The starting design was a 67-residue minibinder whose third strand lay alongside a strand of its target, the bacterial enamine deaminase RidA.

Target sequence: MISTEKVAATDGTWAQVTRKGNLIFISGQVALDKAGNLVGQGDFEAQARQCLDNLVDVLKAAGGSLKDLMMITVFVKDMAQRPIFARVRDGYFRANPPASTIVEIKRLFMDEVLLEVNGIAVLD

Starting binder sequence: GKRELALAIAEVLVRNVAGFEDAVLTDEYVESIDNEDDPDKSYYLFHFFFENKDGLKGTVEIPIPKN

Predicted starting complex, target first:
Amino acid sequence: MISTEKVAATDGTWAQVTRKGNLIFISGQVALDKAGNLVGQGDFEAQARQCLDNLVDVLKAAGGSLKDLMMITVFVKDMAQRPIFARVRDGYFRANPPASTIVEIKRLFMDEVLLEVNGIAVLD
Amino acid sequence: GKRELALAIAEVLVRNVAGFEDAVLTDEYVESIDNEDDPDKSYYLFHFFFENKDGLKGTVEIPIPKN
């Protein structure tokens, strides 16, 4: 099981990130820091930054980096937040954007979580 | 062409999200993103907008190399 101390631990029944050969599969990242505390309560931009920081950290633990990210799926409670997410995302993916799907969803992991991001990466 | 490829990819991506299996295209546009330092990294960014049967929104952005 691939793991890193830079993101919140799981209960052992699922993995933050898995890898087979050159394929990396990233579980949905939410705005929890490594201690499992929510970052940016009520603050979509702060939560988006923490989600993407977590995604970077689990990618690195699996031997990849942002340039290897081919696809993300983003779940938001309110599509009105899409422009904020896009601005934050552009700070991470300036030169090599992944395919990006953003969908509205009624419920996430917990009420205070405003977005969730998963993804797929491919190593060279 | 490039639009048809991008749309086919977008439909697969959005319709594989739970609750969006019936999503329908409602709007679209395309951007041309030029890399002045390396033209081989220039791409079209296709934007597709979808709604599911519950009125929930989905968007898909597909980058397609110009070359």
């Amino acid at each position: 099981m691939i793991s890193t101390e830079k993101v919140a631990a799981t209960d052992g029944t699922w993995a933050q990130v898995t890898r087979k050969g050159n394929l990396i599969f990233i579980s949905g990242q939410v705005a929890l820091d490594k201690a499992g505390n929510l970052v940016g309560q009520g603050d979509f931009e702060a939560q988006a930054r923490q989600c993407l920081d977590n995604l970077v950290d689990v990618l690195k633990a699996a031997g990849g980096s942002l340039k290897d990210l081919m696809m993300i799926t983003v779940f938001v409670k309110d599509m009105a937040q899409r422009p904020i997410f896009a601005r934050v995302r552009d700070g991470y993916f300036r030169a090599n954007p992944p395919a990006s799907t953003i969908v509205e969803i009624k419920r996430l992991f917990m009420d205070e979580v405003l977005l969730e991001v998963n993804g797929i990466a491919v190593l060279d | 062409g490039k639009r048809e490829l991008a749309l086919a990819i977008a439909e697969v991506l959005v319709r594989n999200v739970a609750g969006f299996e019936d999503a329908v295209l409602t709007d679209e546009y395309v951007e041309s993103i030029d890399n002045e330092d390396d033209p081989d990294k220039s791409y079209y960014l296709f934007h597709f907008f979808f709604e599911n049967k519950d009125g929930l929104k989905g968007t898909v952005e597909i980058p397609i190399p110009k070359n």

Binder residues Lys57, Thr59 and Glu61 formed backbone hydrogen bonds with target Glu104, Ile102 and Ser100, respectively. Glu61 also made salt bridges to the target's helical Arg82 and Arg89, while binder Leu13, Val17 and Phe20 covered target Met71 and Val103. Below, residues numbered above 67 always belong to the target, and the rest to the binder.

All structures and changes in binding came from computation, not experiment. Each mutant was compared with the parent sequence, meaning the best design up to that point.

The first mutant combined F20Y and T59V. Loop residue Phe20 had rested on target Val103, while Thr59 had contacted Met79 and Arg82 and hydrogen-bonded to the latter. Predicted engagement of the target intensified, and this mutant became the parent sequence. Tyr20 stayed on Val103 and added a hydrogen bond to the Glu104 backbone, plausibly through its hydroxyl. Val59 gave up the bond to Arg82 but kept the packing and strand pairing, suggesting that a nonpolar side chain suited this spot.

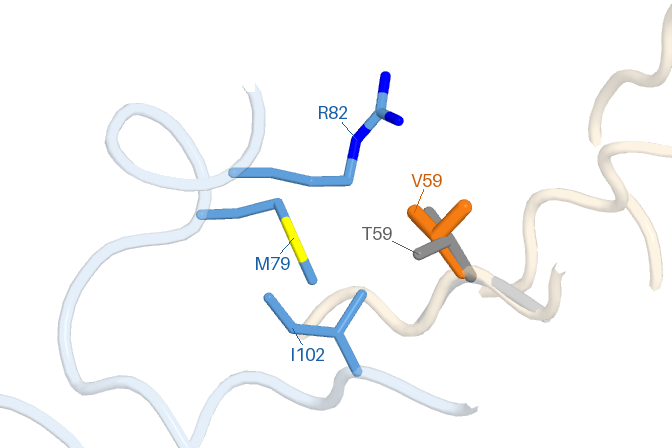
T59V beside target Met79, Arg82 and Ile102, with the old side chain gray, the new one orange and target residues blue. Throughout, dashed lines are the polar contacts of just the one model drawn; the text goes by what most predictions agree on, which may be fewer bonds.

K57N and G58V altered the third strand, where Lys57 had contacted target Met79 and bonded to Glu104, and Gly58 had only grazed Met79, Ile102 and Val103. The mutant was predicted to perform far worse than the parent sequence. Asn57 added a hydrogen bond to Glu104 and Val58 packed against Val103, so lost contacts were not the explanation. A side chain at position 58 may have crowded the paired strands.

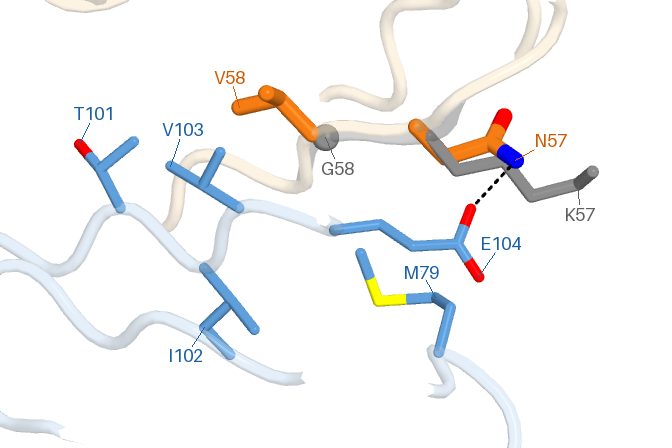
K57N and G58V near target Met79, Val103 and Glu104.

F49N, L56F and P63I came next. Phe49 had brushed target Arg82, Leu56 had lain against Glu104 and Lys106, and Pro63 had nestled against the Pro97–Ala99 stretch. These mutations were expected to lower affinity sharply. Phe56 additionally reached Ile105, but Asn49 made no stable contact, Ile63 kept only Pro97, and Lys57 lost one backbone hydrogen bond to Glu104. Proline's compact ring may have fitted the target loop better than a branched chain.

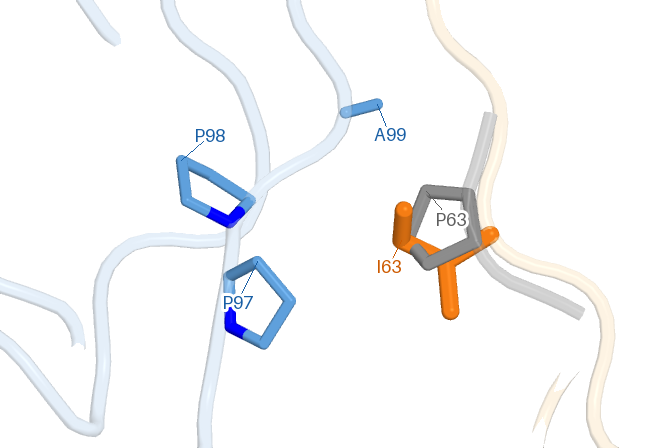
P63I beside target Pro97, Pro98 and Ala99.

V14Y replaced a helix residue at the fringe of target Thr101 and Val103, and L56K replaced the leucine on Glu104 and Lys106. Modelled engagement waned. Tyr14 found no lasting partner and Lys56 retained only Glu104, perhaps repelled by Lys106. Although binder Phe50 gained Val103, Val59 left Met79 and Lys57 again lost a bond to Glu104.

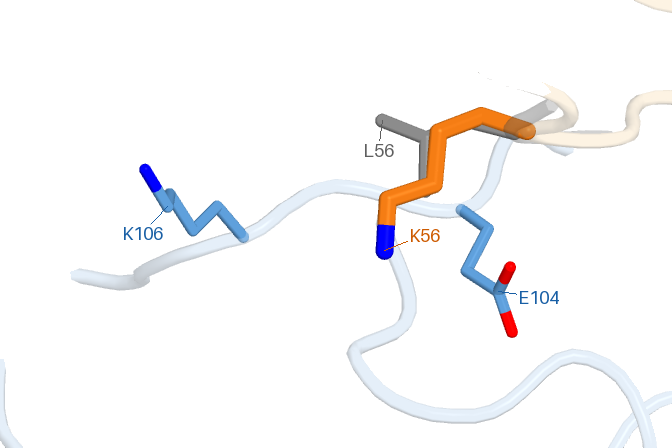
L56K beside target Glu104 and Lys106.

L13M and P63E changed the helix residue covering target Met71 and the proline against Pro97–Ala99. The computed performance was far below that of the parent sequence. Met13 held Met71 and extended to Ala99, whereas Glu63 scarcely reached Pro97. A carboxylate was probably a poor match for this nonpolar patch, though the two mutations were not tested separately.

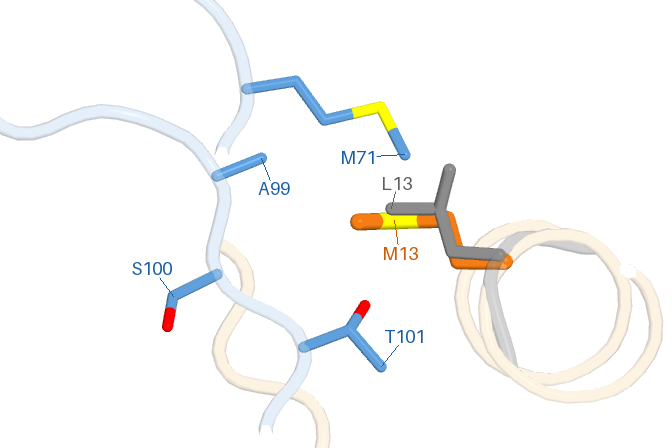
L13M near target Met71, Ala99 and Thr101.

V17Y, G58R and V59H were introduced together. Val17 had packed on target Val103, Gly58 had lain close to the target strand, and Val59 had paired with Ile102 while contacting Met79 and Arg82. Affinity was expected to fall steeply. The complex could not be modelled reliably, so new contacts were unknown, but three larger side chains could well have overfilled the center of the interface.

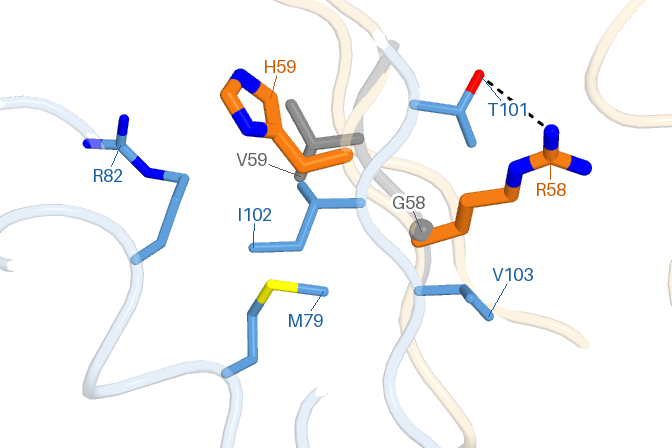
V59H and G58R with target Met79, Arg82 and Thr101–Val103.

F49Y added a hydroxyl to the ring skirting target Arg82, and E61D shortened the acid bridging Arg82 and Arg89. Predicted engagement persisted essentially unchanged, and the parent sequence was retained. Tyr49 hydrogen-bonded to Arg82, and Asp61 preserved both salt bridges and the backbone pairing with Ser100. The arginines apparently accepted an acid of either length, and the extra bond brought no evident net gain.

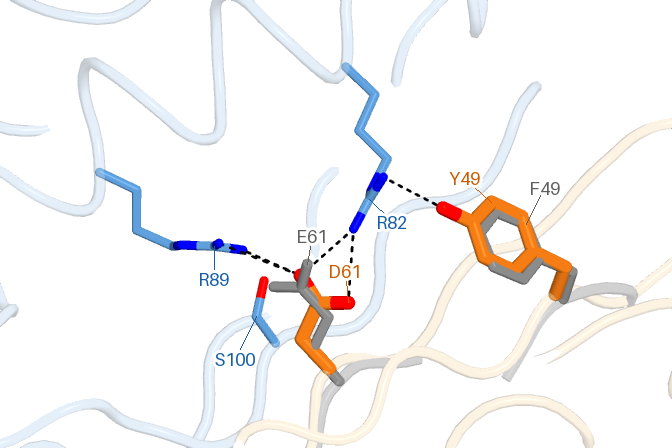
E61D and F49Y with target Arg82, Arg89 and Ser100.

L13Q, H47Y and G58I replaced the leucine on target Met71, a second-strand histidine without a regular partner, and the glycine of the pairing strand. This mutant fared far worse than the parent sequence in the prediction. Gln13 exchanged Met71 for a hydrogen bond to Thr101, and Tyr47 only approached Arg82 and Arg89. Ile58 packed on Thr101 and Val103, while binder Val60 lost Thr101. Despite new contacts elsewhere, including a salt bridge from binder Glu31 to Arg94, crowding at position 58 and the uncovering of Met71 may have dominated.

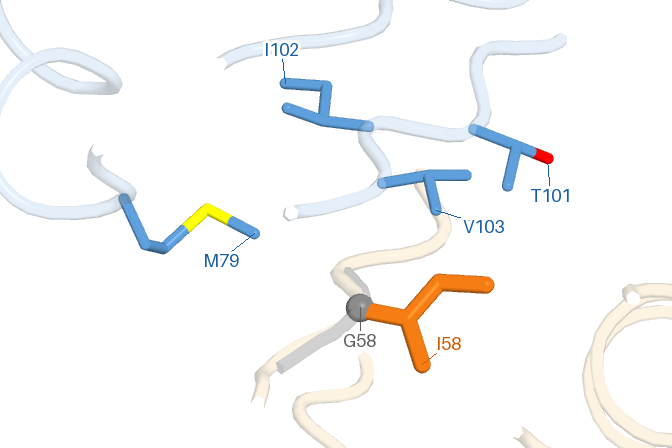
G58I near target Met79, Thr101 and Val103.

Y20F reverted the tyrosine that contacted target Val103 and the Glu104 backbone. It was accompanied by K41S, in a loop with no stable target contact, and I62T, at the edge of Ala99. The set was expected to reduce affinity. Phe20 kept Val103 but lost the hydrogen bond, and neither Ser41 nor Thr62 engaged the target. This supported a role for the Tyr20 hydroxyl without isolating it.

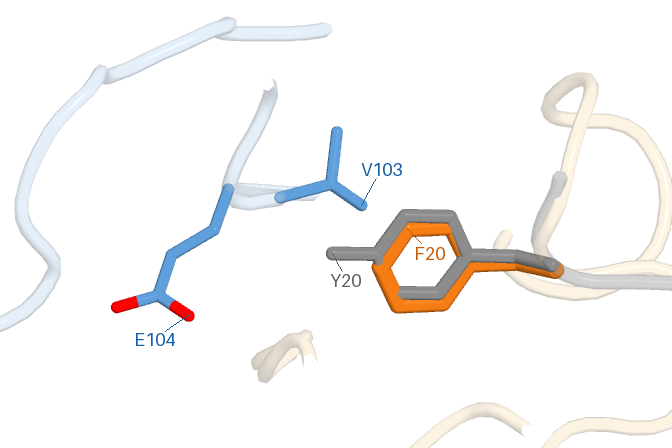
Y20F beside target Val103 and Glu104.

V14A, E61A and P63L affected the valine near target Thr101 and Val103, the acid between Arg82 and Arg89, and the proline on Pro97–Ala99. Computed engagement weakened greatly. Ala14 made no contact, Ala61 kept only its backbone pairing, and Leu63 touched only Pro97. Binder Tyr43 also left Pro97, and Lys57 lost a bond to Glu104. Removing the salt bridges and loosening the loop contact probably both contributed.

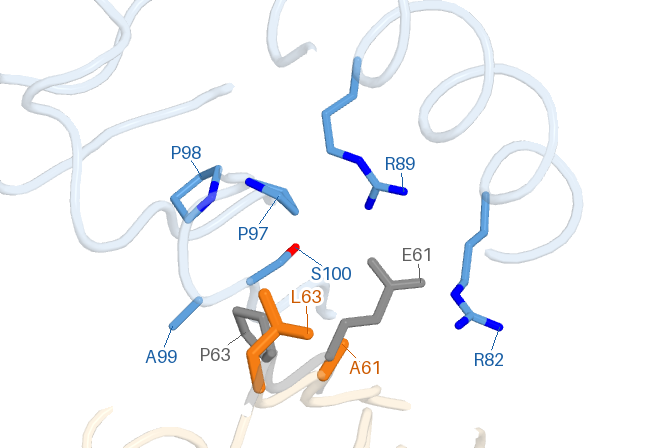
E61A and P63L with target Arg82, Arg89 and Pro97–Ser100.

V17G removed the side chain resting on target Val103, and E61K reversed the charge facing Arg82 and Arg89. The mutant was predicted to do much worse than the parent sequence. No dependable binding arrangement emerged. A lysine would likely have been repelled by the arginines, and glycine would have offered Val103 little cover.

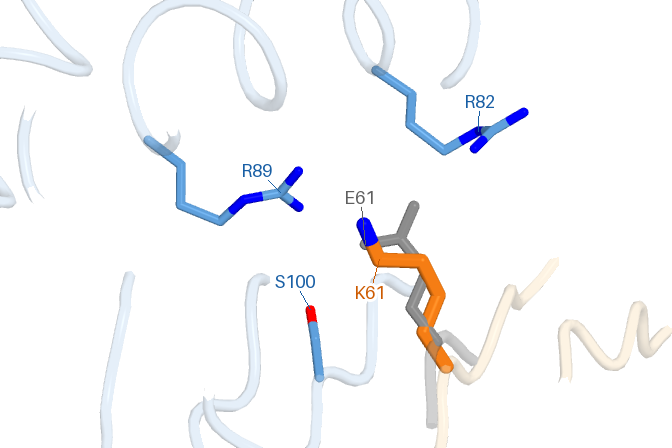
E61K with target Arg82, Arg89 and Ser100.

K57V, G58F and E61D all fell in the third strand, at the lysine contacting target Met79 and Glu104, the adjacent glycine, and the acid bridging the arginines. A large drop in affinity was expected, and the binder's placement was uncertain. Since Asp61 had been tolerated earlier, suspicion fell on the other two mutations, especially the ring at position 58.

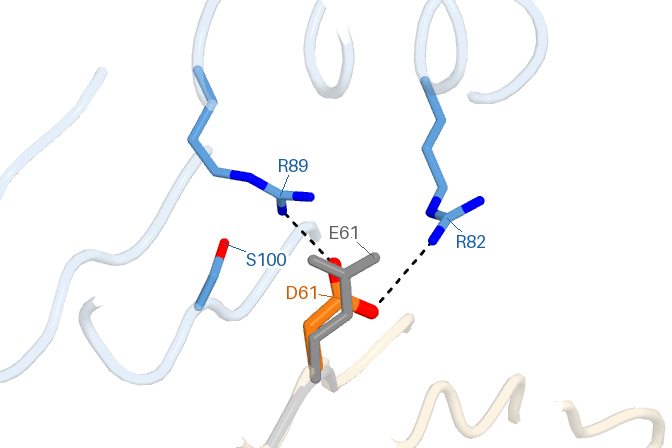
E61D with target Arg82, Arg89 and Ser100.

N16S in the helix and L45Y in the second strand changed residues with no persistent target contact, while E61D again shortened the partner of Arg82 and Arg89. Predicted engagement strengthened, and the mutant became the parent sequence. Tyr45 hydrogen-bonded to Arg89 and packed against Pro97. Ser16 remained uninvolved and Asp61 kept the salt bridges, although Pro63 lost Ala99. The larger ring at position 45 was the likeliest source of the gain, as it spanned a gap to the target.

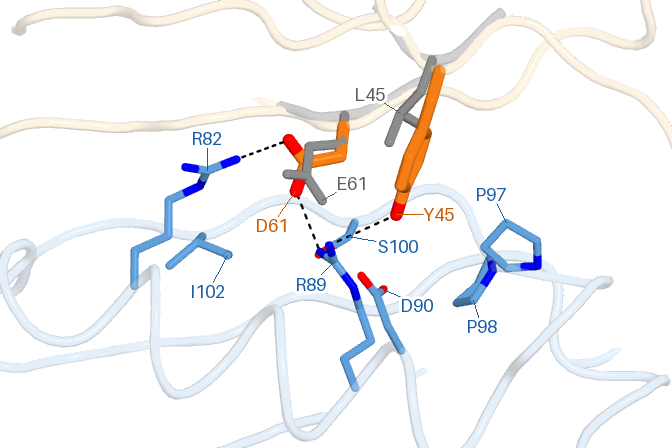
E61D and L45Y with target Arg82, Arg89, Pro97 and Ser100.

K41R changed the unengaged loop lysine, while K57P and V59A changed residues paired with target Glu104 and Ile102, both also touching Met79. Modelled performance fell far short of the parent sequence, and no trustworthy complex was obtained. Proline lacks the amide hydrogen used in strand pairing and may have broken the link to Glu104, while alanine would have filled less space beside Met79.

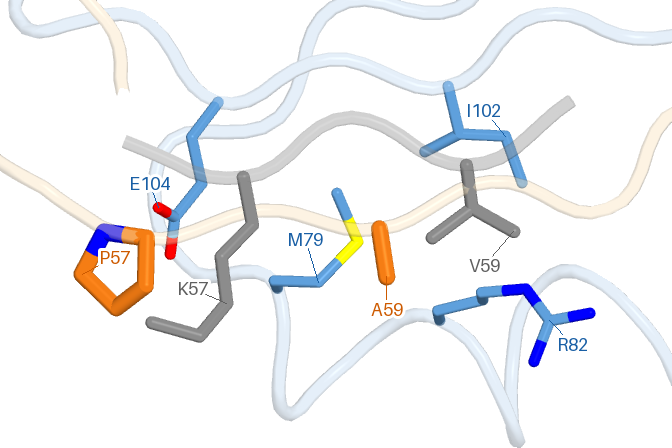
V59A and K57P, overlaid on the parent's pose, with target Met79, Arg82, Ile102 and Glu104.

Y29R, Y43S and Y45F replaced three tyrosines. Tyr29 had skimmed target Arg82, Tyr43 had rested on Pro97, and Tyr45 had contacted Arg89 and Pro97. The mutations were expected to leave affinity about intact, and the parent sequence stood. Arg29 and Ser43 made no stable contacts, but Phe45 packed on Arg89 and Pro97, binder Ile33 reached Ala95 and Pro97, and Pro63 regained Ala99. The ring at position 45 thus seemed more important than its hydroxyl, though the added contacts may have offset some loss.

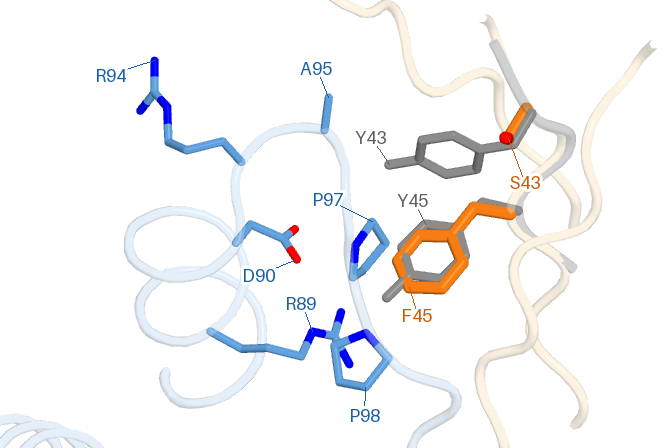
Y45F and Y43S near target Arg89, Ala95 and Pro97.

F49Y, V60E and D61R altered the ring bordering target Arg82, the valine on Thr101, and the aspartate bridging Arg82 and Arg89. Engagement was predicted to decline severely. Tyr49 and Glu60 hydrogen-bonded to Arg82 and Thr101, respectively, but Arg61 forfeited the salt bridges and brought positive charge close to Arg89, which lost its bond to Tyr45. Charge repulsion probably outweighed the new bonds.

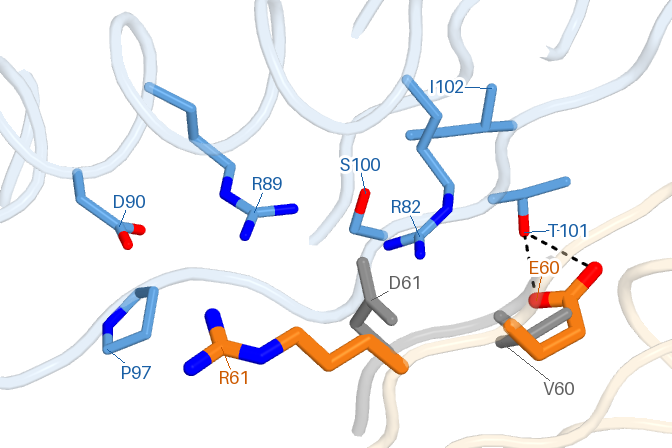
D61R and V60E with target Arg82, Arg89 and Thr101.

E11K in the helix, with N35W and E36K in a loop, replaced residues that had no consistent contact with the target. The mutant was predicted to outperform the parent sequence and took its place. Trp35 packed on Arg94 and Ala95, while the two new lysines stayed out of contact. Binder Val14 settled on Thr101, Lys41 on Ala95 and Tyr45 on Arg89. The broad indole plausibly extended the interface onto the target loop, although an effect of the charge changes could not be excluded.

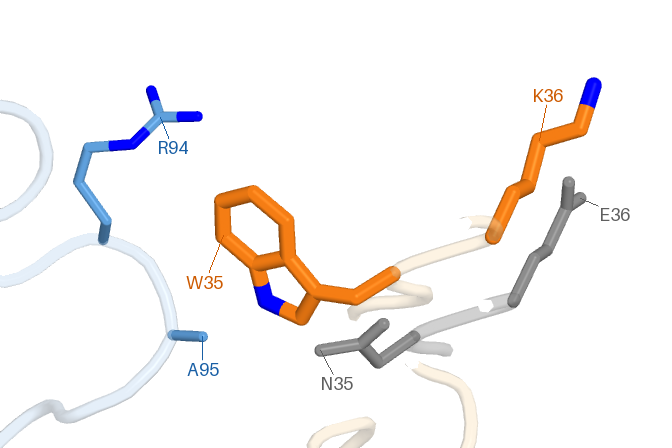
N35W and E36K near target Arg94 and Ala95.

K41S, Y45S and F49Q shortened or made polar the residues lying on target Ala95, on Arg89 and near Arg82, respectively. They were expected to lower affinity. Ser41 still reached Ala95, but Ser45 and Gln49 had no regular partners. Trp35 left Ala95 and Val14 left Thr101, although Trp35 and binder Asp37 made polar contacts with Arg94. The result was consistent with Arg89 favoring an aromatic neighbor at position 45.

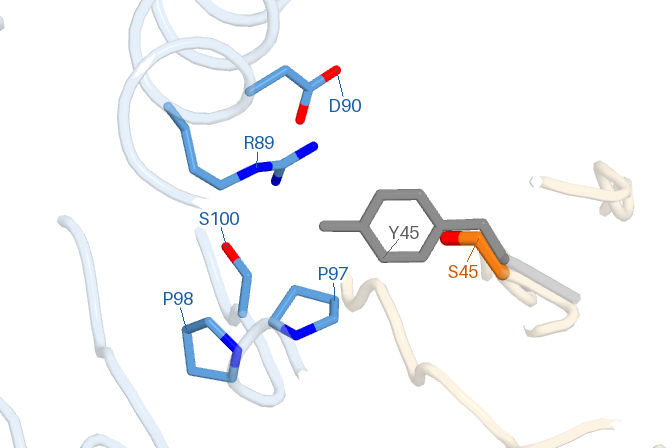
Y45S near target Arg89 and Pro97.

W35Y, H47M and L56M changed the tryptophan on target Arg94 and Ala95, the histidine now just reaching Arg82, and the leucine on Glu104 and Lys106. Computed engagement diminished. Met56 added Ile105, but Tyr35 kept only Ala95 and Met47 made no stable contact. Packing of Val14 on Thr101 and of Tyr45 on Arg89 also disappeared. The smaller ring at position 35 may have covered the target loop less well.

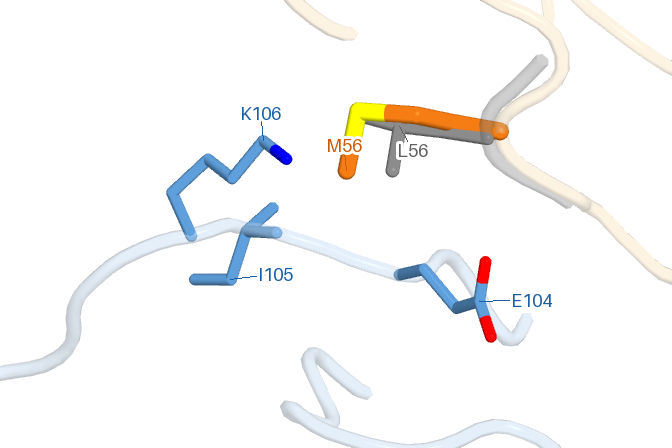
L56M beside target Glu104, Ile105 and Lys106.

The best design overall was the E11K, N35W and E36K mutant, which also inherited F20Y, T59V, N16S, L45Y and E61D. It was predicted to bind far better than the starting design, with a confidently modelled interface.

Final binder sequence: GKRELALAIAKVLVRSVAGYEDAVLTDEYVESIDWKDDPDKSYYYFHFFFENKDGLKGVVDIPIPKN

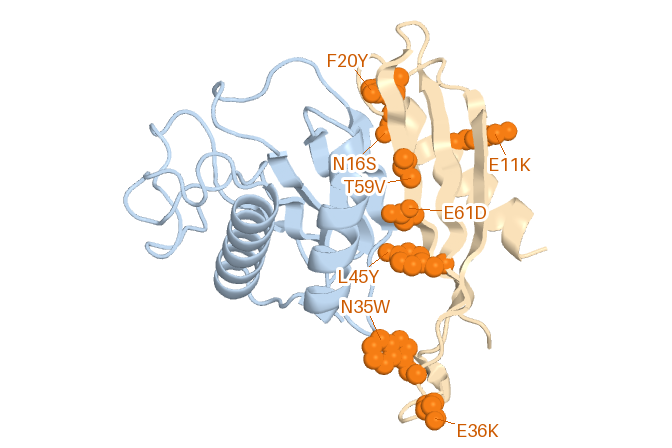
The whole final complex, with the target pale blue, the binder pale orange and side chains differing from the start as orange spheres.

Because mutations were always combined, the preferences of single positions remained inferences. The predictions favored a binder strand paired with target Ser100, Ile102 and Glu104 through positions 61, 59 and 57. Along it they favored leucine at 56, lysine at 57, glycine at 58, valine at 59 and 60, an acid of either length at 61 facing Arg82 and Arg89, and proline at 63 against Pro97 and Pro98. Around this core they favored nonpolar Leu13, Val14 and Val17 over target Met71, Thr101 and Val103, a tyrosine at 20 reaching the Glu104 backbone, an aromatic ring at 45 against Arg89, and tryptophan at 35 over Arg94 and Ala95. They disfavored added bulk at 58, proline at 57, neutral or positive residues at 61 and replacement of Pro63, and extra hydrogen bonds did not rescue mutants that disturbed this core.